# A minibinder on a YhcH/YjgK/YiaL family protein: helix 2, helix 3 and the loop after it

Target, a YhcH/YjgK/YiaL family protein from Lachnoclostridium (possibly one domain of it): MILCNESEIKKYEAMIPGLRKAFDELYAQNESEVGRYELSKGFYMIQKGTTIPINEGRFEAHERYIDVQILVHGEEIVEWASIDDLTISEPYNTEKDCKFLTGNGTAIEMKAGMIYILFPEDAHKPCCHFTAPKEYHKIVIKLPIK

Starting binder, an 89-residue minibinder: KKPKPVKDLTPAERKARRKRIKKDLERMAKAAAKGGEQKELKKLLKEAKSPADKKVYEEYWNEEFGHAGNGAEINSPAMKRALRLAEEQ

In silico complex, binder last:
């Protein structure tokens, strides 16, 4: 998992092919409504919602895409774990590029302006809170691994 | 001018709202079979009667379609949670 402020993301662009182009296209398109939007490689989604209690969330992991998540406004708790430390609860679904897992991880407090990047080994339980619901507005970029 | 706040709706109005929202979500789920779910979402967000309705549509979208994939079923877990959100508002 990579976690940084938006101002620090450039040093990771050489590590992640297509990341710079994805940002260039994202900002040029300037979309703001919830939905799915196409990139030259991959796609992104805009999500707006309210967090759920951390005990009601599920760990998920992906195999075909790298997640690059940008918290535009609001707050969320993301719980992280290596998939090797969790137990699969729902097997990988190829159509959704998703599997679900159970176990415990490390809770990370995300604030607007932060970016986190999840590789296939990174299980995550996003959009959570400990005590009080929070509003969030985030962009989820899906970059193909190949 | 402003729509009546959801918390001020009568029981009959709340029941009608739930029924309307259920039909809206079912229409979006059916559209997904042909890749039309986002077109339905955009229409629903533009025509939403209140910010509360808008939030229900957005949260349903996040859960049902917030992944790489196609299709959705009527009465999915995502649709049930969205209808509970609508009732609890």
């Amino acid at each position: 998992m990579i976690l940084c402020n938006e101002s620090e993301i450039k040093k990771y662009e050489a590590m992640i092919p297509g990341l710079r182009k994805a940002f260039d296209e994202l900002y040029a398109q300037n979309e703001s409504e919830v939905g799915r939007y196409e990139l030259s490689k991959g796609f992104y989604m805009i999500q707006k919602g309210t967090t759920i209690p951390i005990n009601e969330g599920r760990f998920e992991a992906h195999e075909r895409y790298i997640d690059v998540q940008i918290l535009v406004h609001g707050e969320e708790i993301v719980e992280w774990a290596s998939i090797d430390d969790l137990t699969i609860s729902e097997p990988y679904n190829t159509e959704k590029d998703c599997k679900f897992l159970t176990g415990n991880g490390t809770a990370i407090e995300m604030k607007a302006g932060m970016i986190y990047i999840l590789f296939p080994e990174d299980a995550h339980k996003p959009c959570c809170h400990f005590t009080a619901p929070k509003e969030y507005h985030k962009i989820v970029i899906k970059l193909p691994i190949k | 001018k402003k729509p009546k706040p959801v918390k001020d709706l009568t029981p009959a109005e709340r029941k009608a709202r739930r029924k309307r929202i259920k039909k809206d979500l079912e229409r979006m789920a059916k559209a997904a079979a042909k890749g039309g779910e986002q077109k339905e979402l955009k229409k629903l967000l533009k025509e939403a009667k209140s910010p509360a309705d808008k939030k229900v549509y957005e949260e349903y979208w996040n859960e049902e379609f917030g992944h790489a994939g196609n299709g959705a079923e009527i009465n999915s877990p995502a649709m049930k949670r969205a209808l509970r959100l609508a009732e609890e508002q």

Where does the binder sit? It covers a patch of target strands, including Gly35 to Tyr37, Phe43 and Met45 to Thr50, with Glu135 and Tyr136 alongside. Target loops at Glu33-Val34 and Glu95 to Cys98 border the patch. The surface is mixed: exposed strand backbone, some aromatic rings, and both acidic and basic side chains. The binder meets it with helix 2, helix 3 and the loop that follows helix 3.

How are the designs judged? Structures and outcomes alike are computed, not measured in a laboratory. Each mutation is made on the working design, meaning the best one so far, and is carried forward only if it is predicted to improve on it.

## Helix 3 and the loop after it

What happens when an acid replaces the amide at binder position 62? The design is N62E. Asn62, on helix 3, packs against target Gln47, and its side chain hydrogen-bonds to the backbone of Lys48.

Result: The predicted effect is negative, and large; the working design is unchanged. Glu62 still packs on Gln47 and gains packing and a hydrogen bond with Tyr136, but the bond to the Lys48 backbone is gone. That loss probably outweighs the gain.

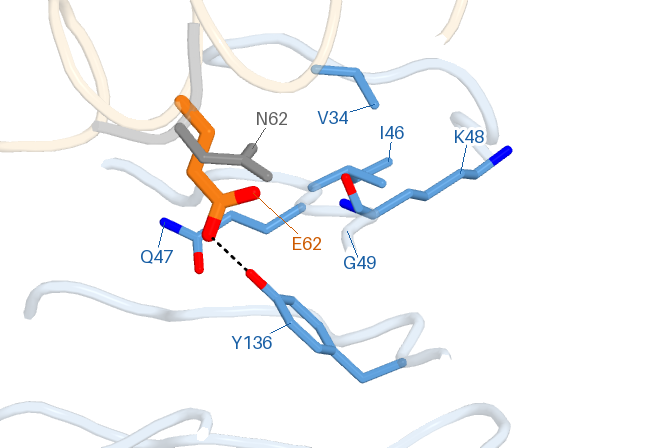
N62E in close-up, with the old side chain gray, the new one orange and target residues, including Gln47, Lys48 and Tyr136, in blue. Only one of the repeated predictions is pictured each time, with dashes for its possible hydrogen bonds; the discussion ignores those that don't recur across predictions.

And if the same position holds a proline? N62P replaces the same Asn62, with its contacts to Gln47 and the Lys48 backbone.

Result: This mutation is predicted to diminish binding greatly, so Asn62 stays. Pro62 cannot be placed reliably, so there are no new contacts to compare. Proline has no side-chain amide to hydrogen-bond with, which is a likely part of the problem.

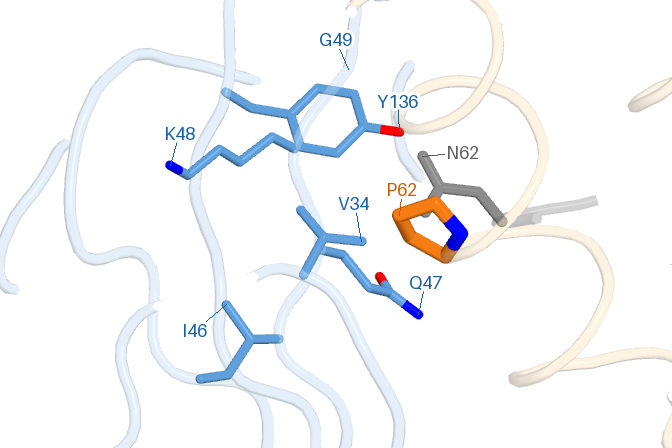
N62P in close-up, with target residues Gln47, Lys48 and Tyr136 among those drawn.

What does a long, charged side chain do in the loop? A68K changes Ala68, a small residue after helix 3 that packs on target Phe43.

Result: Binding is predicted to diminish, and the mutation is dropped. Lys68 still packs on Phe43, but neighboring Gly69 loses its backbone-to-backbone hydrogen bond with target Glu95. The bulkier side chain may disturb the loop's fit.

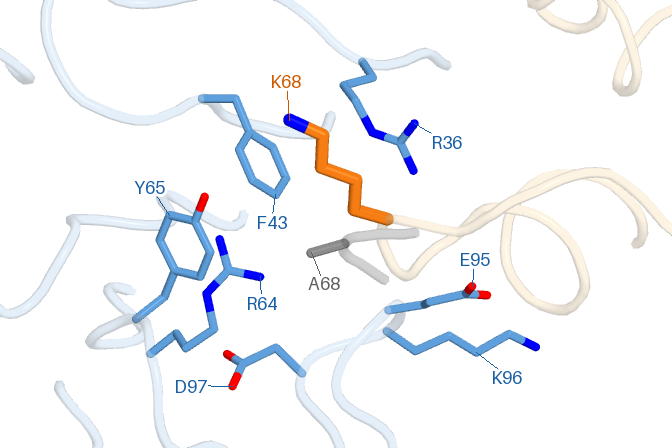
A68K in close-up, with target residues Phe43, Tyr65, Glu95 and Lys96 among those drawn.

Can a neutral amide stand in for a lysine on helix 3? The design is K55N. Lys55 hydrogen-bonds to target Thr50 and forms a salt bridge with target Glu135.

Result: The predicted effect is negative, and Lys55 is kept. Asn55 makes no lasting contact with the target. It is shorter and carries no charge, so it cannot replace the salt bridge, which probably accounts for the drop.

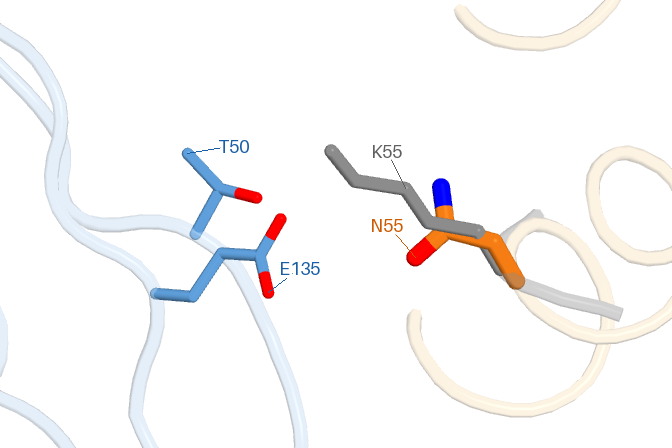
K55N in close-up, with target residues Thr50 and Glu135.

How does an aromatic ring fare in place of an acid at position 59? E59F alters Glu59 on helix 3, which packs on target Gly49 and hydrogen-bonds to both the side chain and the backbone of Thr50.

Result: It is predicted to diminish binding, so the working design stands. Phe59 finds no stable partner on the target, and Lys55 loses its hydrogen bond to Thr50. Elsewhere, binder Glu64 gains a salt bridge with Lys96, while binder Arg81 comes near the like-charged Arg58. A likely reason is that phenylalanine's side chain cannot form the hydrogen bonds that glutamate made.

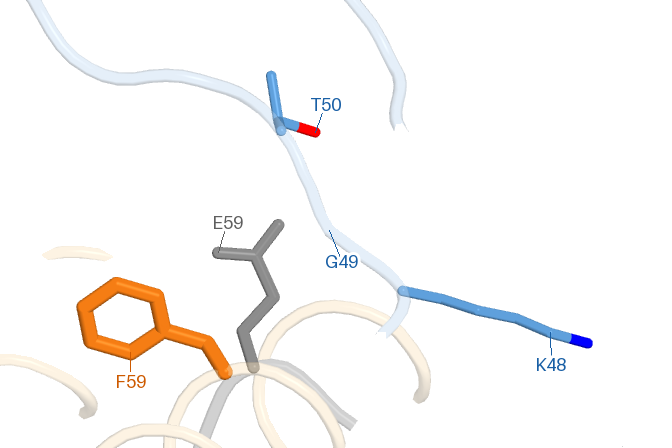
E59F in close-up, with target residues Lys48, Gly49 and Thr50.

Would a large aromatic residue suit position 62? N62Y again replaces Asn62, which packs on Gln47 and bonds to the Lys48 backbone.

Result: A large negative effect is predicted, and Asn62 remains. The model gives Tyr62 no dependable position, so its contacts are unknown. Tyrosine is much bulkier than asparagine, and the space here may not accept it.

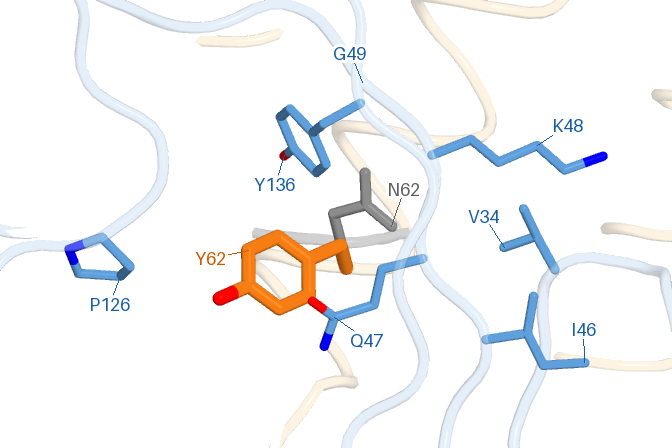
N62Y in close-up, with target residues Gln47, Lys48, Pro126 and Tyr136 among those drawn.

What does one added hydroxyl do at position 68? A68S is a small change to Ala68, the loop residue resting on Phe43.

Result: Binding is predicted to diminish, and alanine is retained. Yet the contacts look richer: Ser68 packs on Phe43 and Tyr65, its side chain hydrogen-bonds to the Lys96 backbone, and its own backbone bonds to Arg36. These contacts do not explain the outcome.

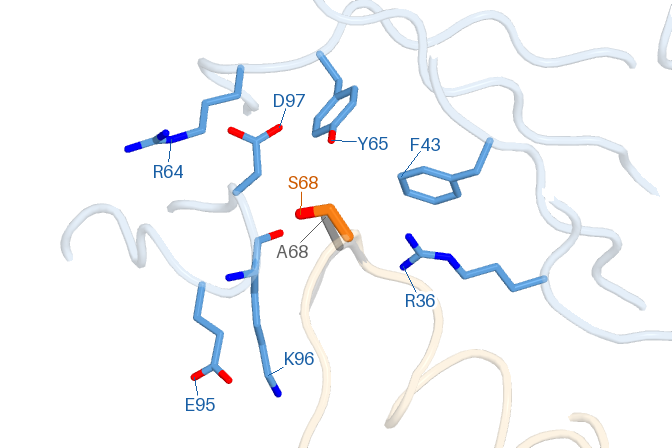
A68S in close-up, with target residues Arg36, Phe43, Tyr65 and Lys96 among those drawn.

## Across helix 2 and helix 3

Does the charge at position 42 matter? K42A trims Lys42, a helix 2 residue with no lasting target contact.

Result: No clear change is predicted, and the mutation is not carried forward. Ala42 makes no lasting contact either, which fits the flat outcome.

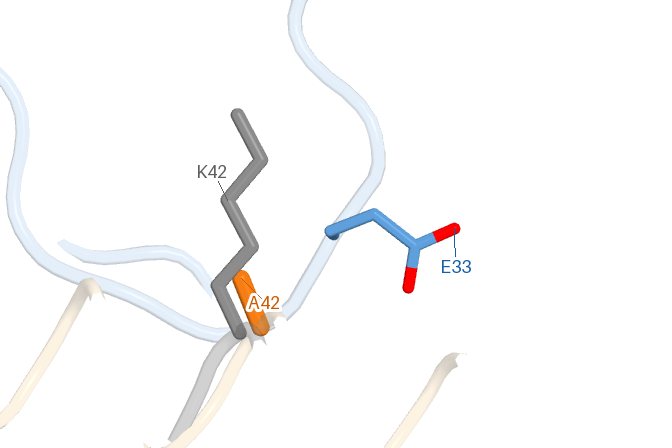
K42A in close-up, with target residue Glu33.

What if a big aromatic residue becomes a small polar one? The design is W61S. Trp61, on helix 3, packs on target Val34, Gly35 and Arg36.

Result: The predicted effect is positive, and W61S joins the working design. Ser61 only grazes Val34 and Gly35. Binder Gln38 now hydrogen-bonds to the Val34 backbone and to Tyr37, and packs on Tyr37, though it no longer packs on Arg36; Glu59 loses its packing on Gly49. The smaller side chain may give Gln38 room to shift.

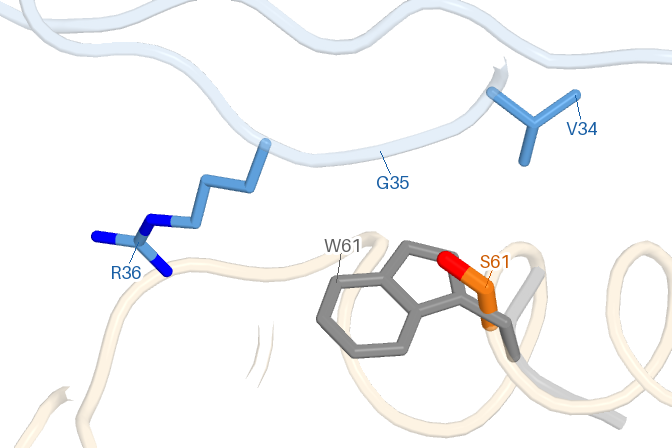
W61S in close-up, with target residues Val34, Gly35 and Arg36.

Does the length of an acid matter at position 58? E58D keeps the charge but shortens Glu58, a helix 3 residue that packs on target Val34.

Result: This is predicted to diminish binding by a wide margin, so Glu58 stays. Asp58 has no trustworthy placement in the model. The shorter side chain may reach Val34 less well, though no modelled contact confirms it.

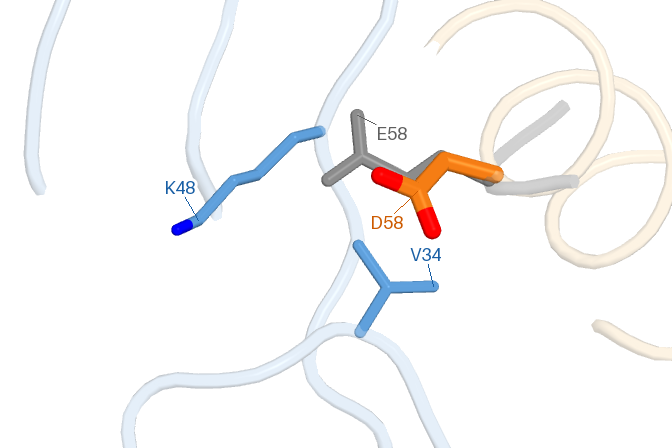
E58D in close-up, with target residues Val34 and Lys48.

## Helix 2 over the strand edge

Can helix 2 take a proline? The design is L45P. Leu45 makes only light contact with target Glu33 and Val34.

Result: A large negative effect is predicted, and the mutation is rejected. Pro45 has no lasting contact, the whole binder shifts on the target, and Gln38 loses its bonds to the Val34 backbone and Tyr37 along with its packing on Gly35. Proline tends to disrupt helices, which probably matters more than the light contacts of Leu45.

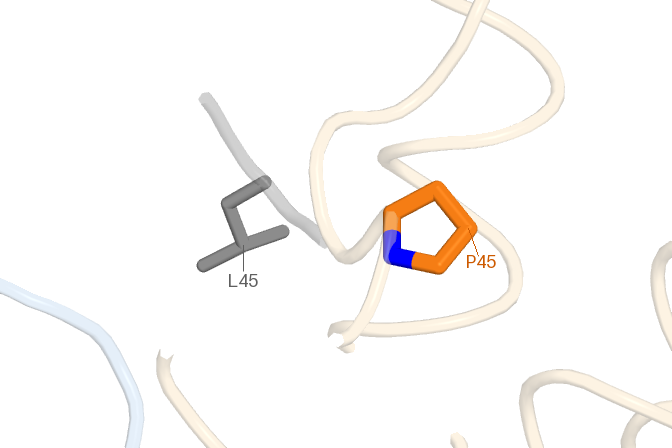
L45P in close-up, with the old binder laid onto the new pose and no target residue close enough to be drawn.

What if the amide at position 38 becomes a positive charge? Q38K replaces Gln38, which in the working design hydrogen-bonds to the backbone of Val34 and Arg36 and to Tyr37, and packs on Gly35 and Tyr37.

Result: Binding is predicted to diminish strongly; Gln38 is kept. Lys38 retains only packing on Tyr37, while Ala68 loses its packing on Phe43 and its backbone-to-backbone bond with Lys96. The missing hydrogen bonds at position 38 are a likely cause.

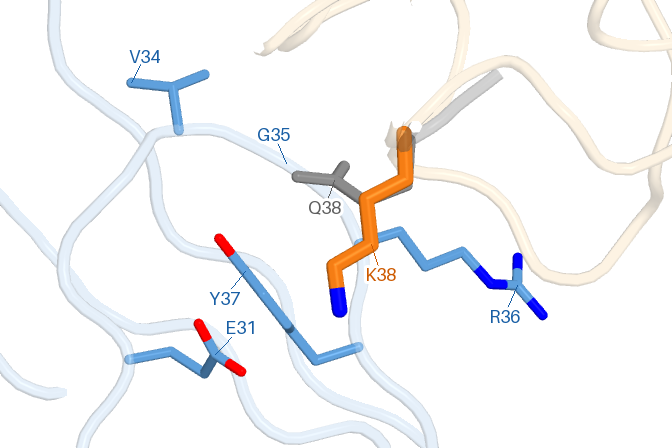
Q38K in close-up, with target residues Val34, Gly35, Arg36 and Tyr37 among those drawn.

And a ring at the same place? Q38Y removes the same set of Gln38 contacts to Val34, Gly35, Arg36 and Tyr37.

Result: The predicted effect is again negative and large, leaving the working design as it was. Tyr38 packs on Gly35 and Arg36 but makes no hydrogen bond. His67 now packs on Cys98 and loses its backbone bond to Arg36. As with lysine, the lost hydrogen bonds probably weigh most.

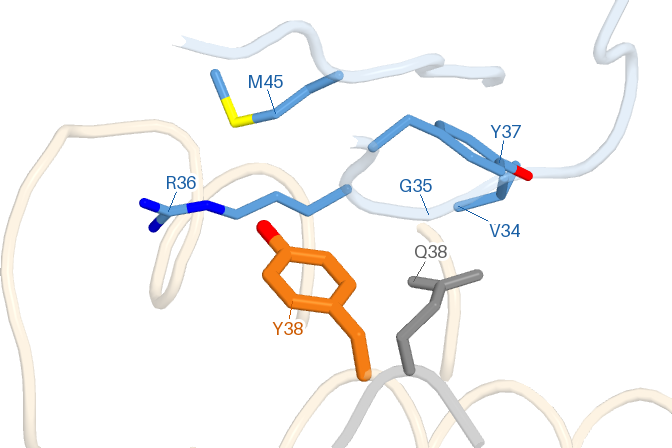
Q38Y in close-up, with target residues Val34, Gly35, Arg36 and Tyr37 among those drawn.

Does position 42 respond to a different basic residue? K42R keeps the positive charge of Lys42, which has no lasting target contact.

Result: It is predicted to boost binding, and K42R is carried forward with W61S. Arg42 lightly touches Arg36 and Tyr37. Gln38 packs on Arg36 again but gives up its contacts with Tyr37 and the Val34 backbone. Binder Lys54 gains a salt bridge with target Glu33, a pairing of opposite charges that may help, though the cause remains uncertain.

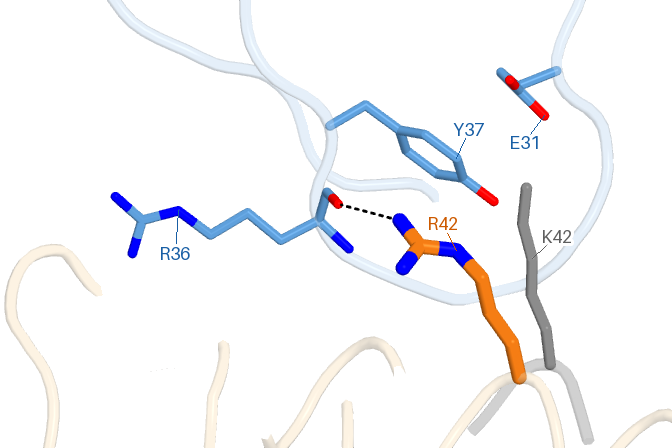
K42R in close-up, with target residues Glu31, Arg36 and Tyr37.

## Helix 3 against the strands

Does tyrosine at position 62 behave differently in the updated working design? N62Y is made again, and Asn62 still packs on Gln47 and bonds to the Lys48 backbone.

Result: Binding is once more predicted to diminish greatly, and asparagine stays. Tyr62 again lacks a reliable position. Its bulk remains a plausible reason, and the two newer mutations do not relieve it.

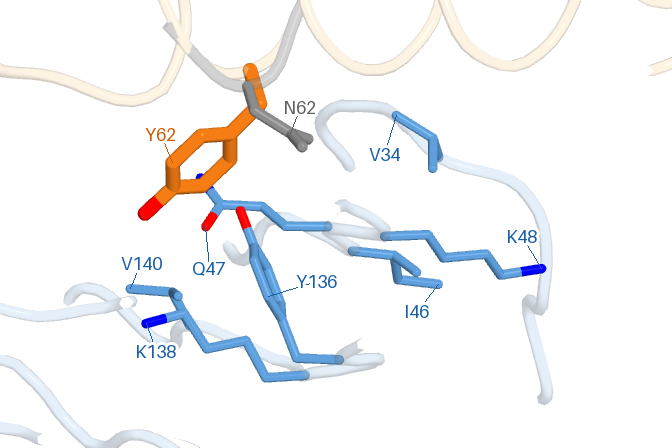
N62Y in close-up, laid onto the earlier design's pose, with target residues Gln47, Lys48 and Tyr136 among those drawn.

Can proline replace the acid at position 59? E59P changes Glu59, which packs on Gly49 and hydrogen-bonds to the Thr50 backbone.

Result: The predicted effect is negative, and large, so Glu59 remains. Pro59 cannot be positioned with confidence. It lacks the carboxylate that bonded to Thr50, and it probably strains the helix too.

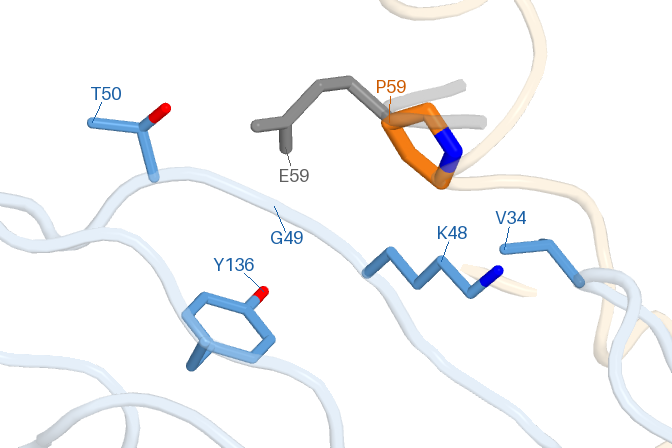
E59P in close-up, laid onto the earlier design's pose, with target residues Gly49, Thr50 and Tyr136 among those drawn.

## The final complex

Which design is the best overall? It is the one carrying W61S/K42R, predicted to bind better than the start.

Final binder: KKPKPVKDLTPAERKARRKRIKKDLERMAKAAAKGGEQKELRKLLKEAKSPADKKVYEEYSNEEFGHAGNGAEINSPAMKRALRLAEEQ

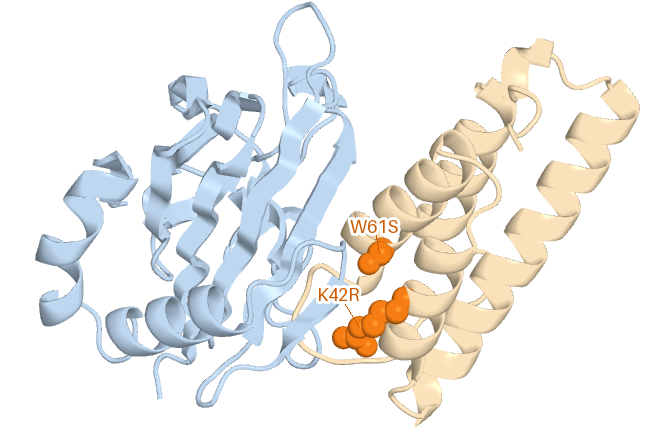
The whole final complex, with the target pale blue, the binder pale orange and the side chains that differ from the start shown as orange spheres.

## What this target wants from a binder

Which positions carry the interface? The predictions favor polar side chains that hydrogen-bond to the exposed strand backbone: Gln38 at Arg36, Asn62 at Lys48 and Glu59 at Thr50. Every replacement tried at these three positions is predicted to hurt. Lys55 suits the spot beside Thr50 and acidic Glu135, where a positive charge appears useful. Glu58 seems to need its full length, although the poorly placed aspartate leaves the reason open.

Where is small better? Alanine is favored at position 68, near Phe43, over both lysine and serine. At position 61, serine is favored over tryptophan, so more packing is not always a gain. Position 42 tolerates alanine and favors arginine, for reasons the contacts only hint at.

What should be avoided? The predictions speak against proline at positions 45, 59 and 62, against aromatic residues at 38, 59 and 62, and against trading a hydrogen bond to the strand backbone for extra contact elsewhere.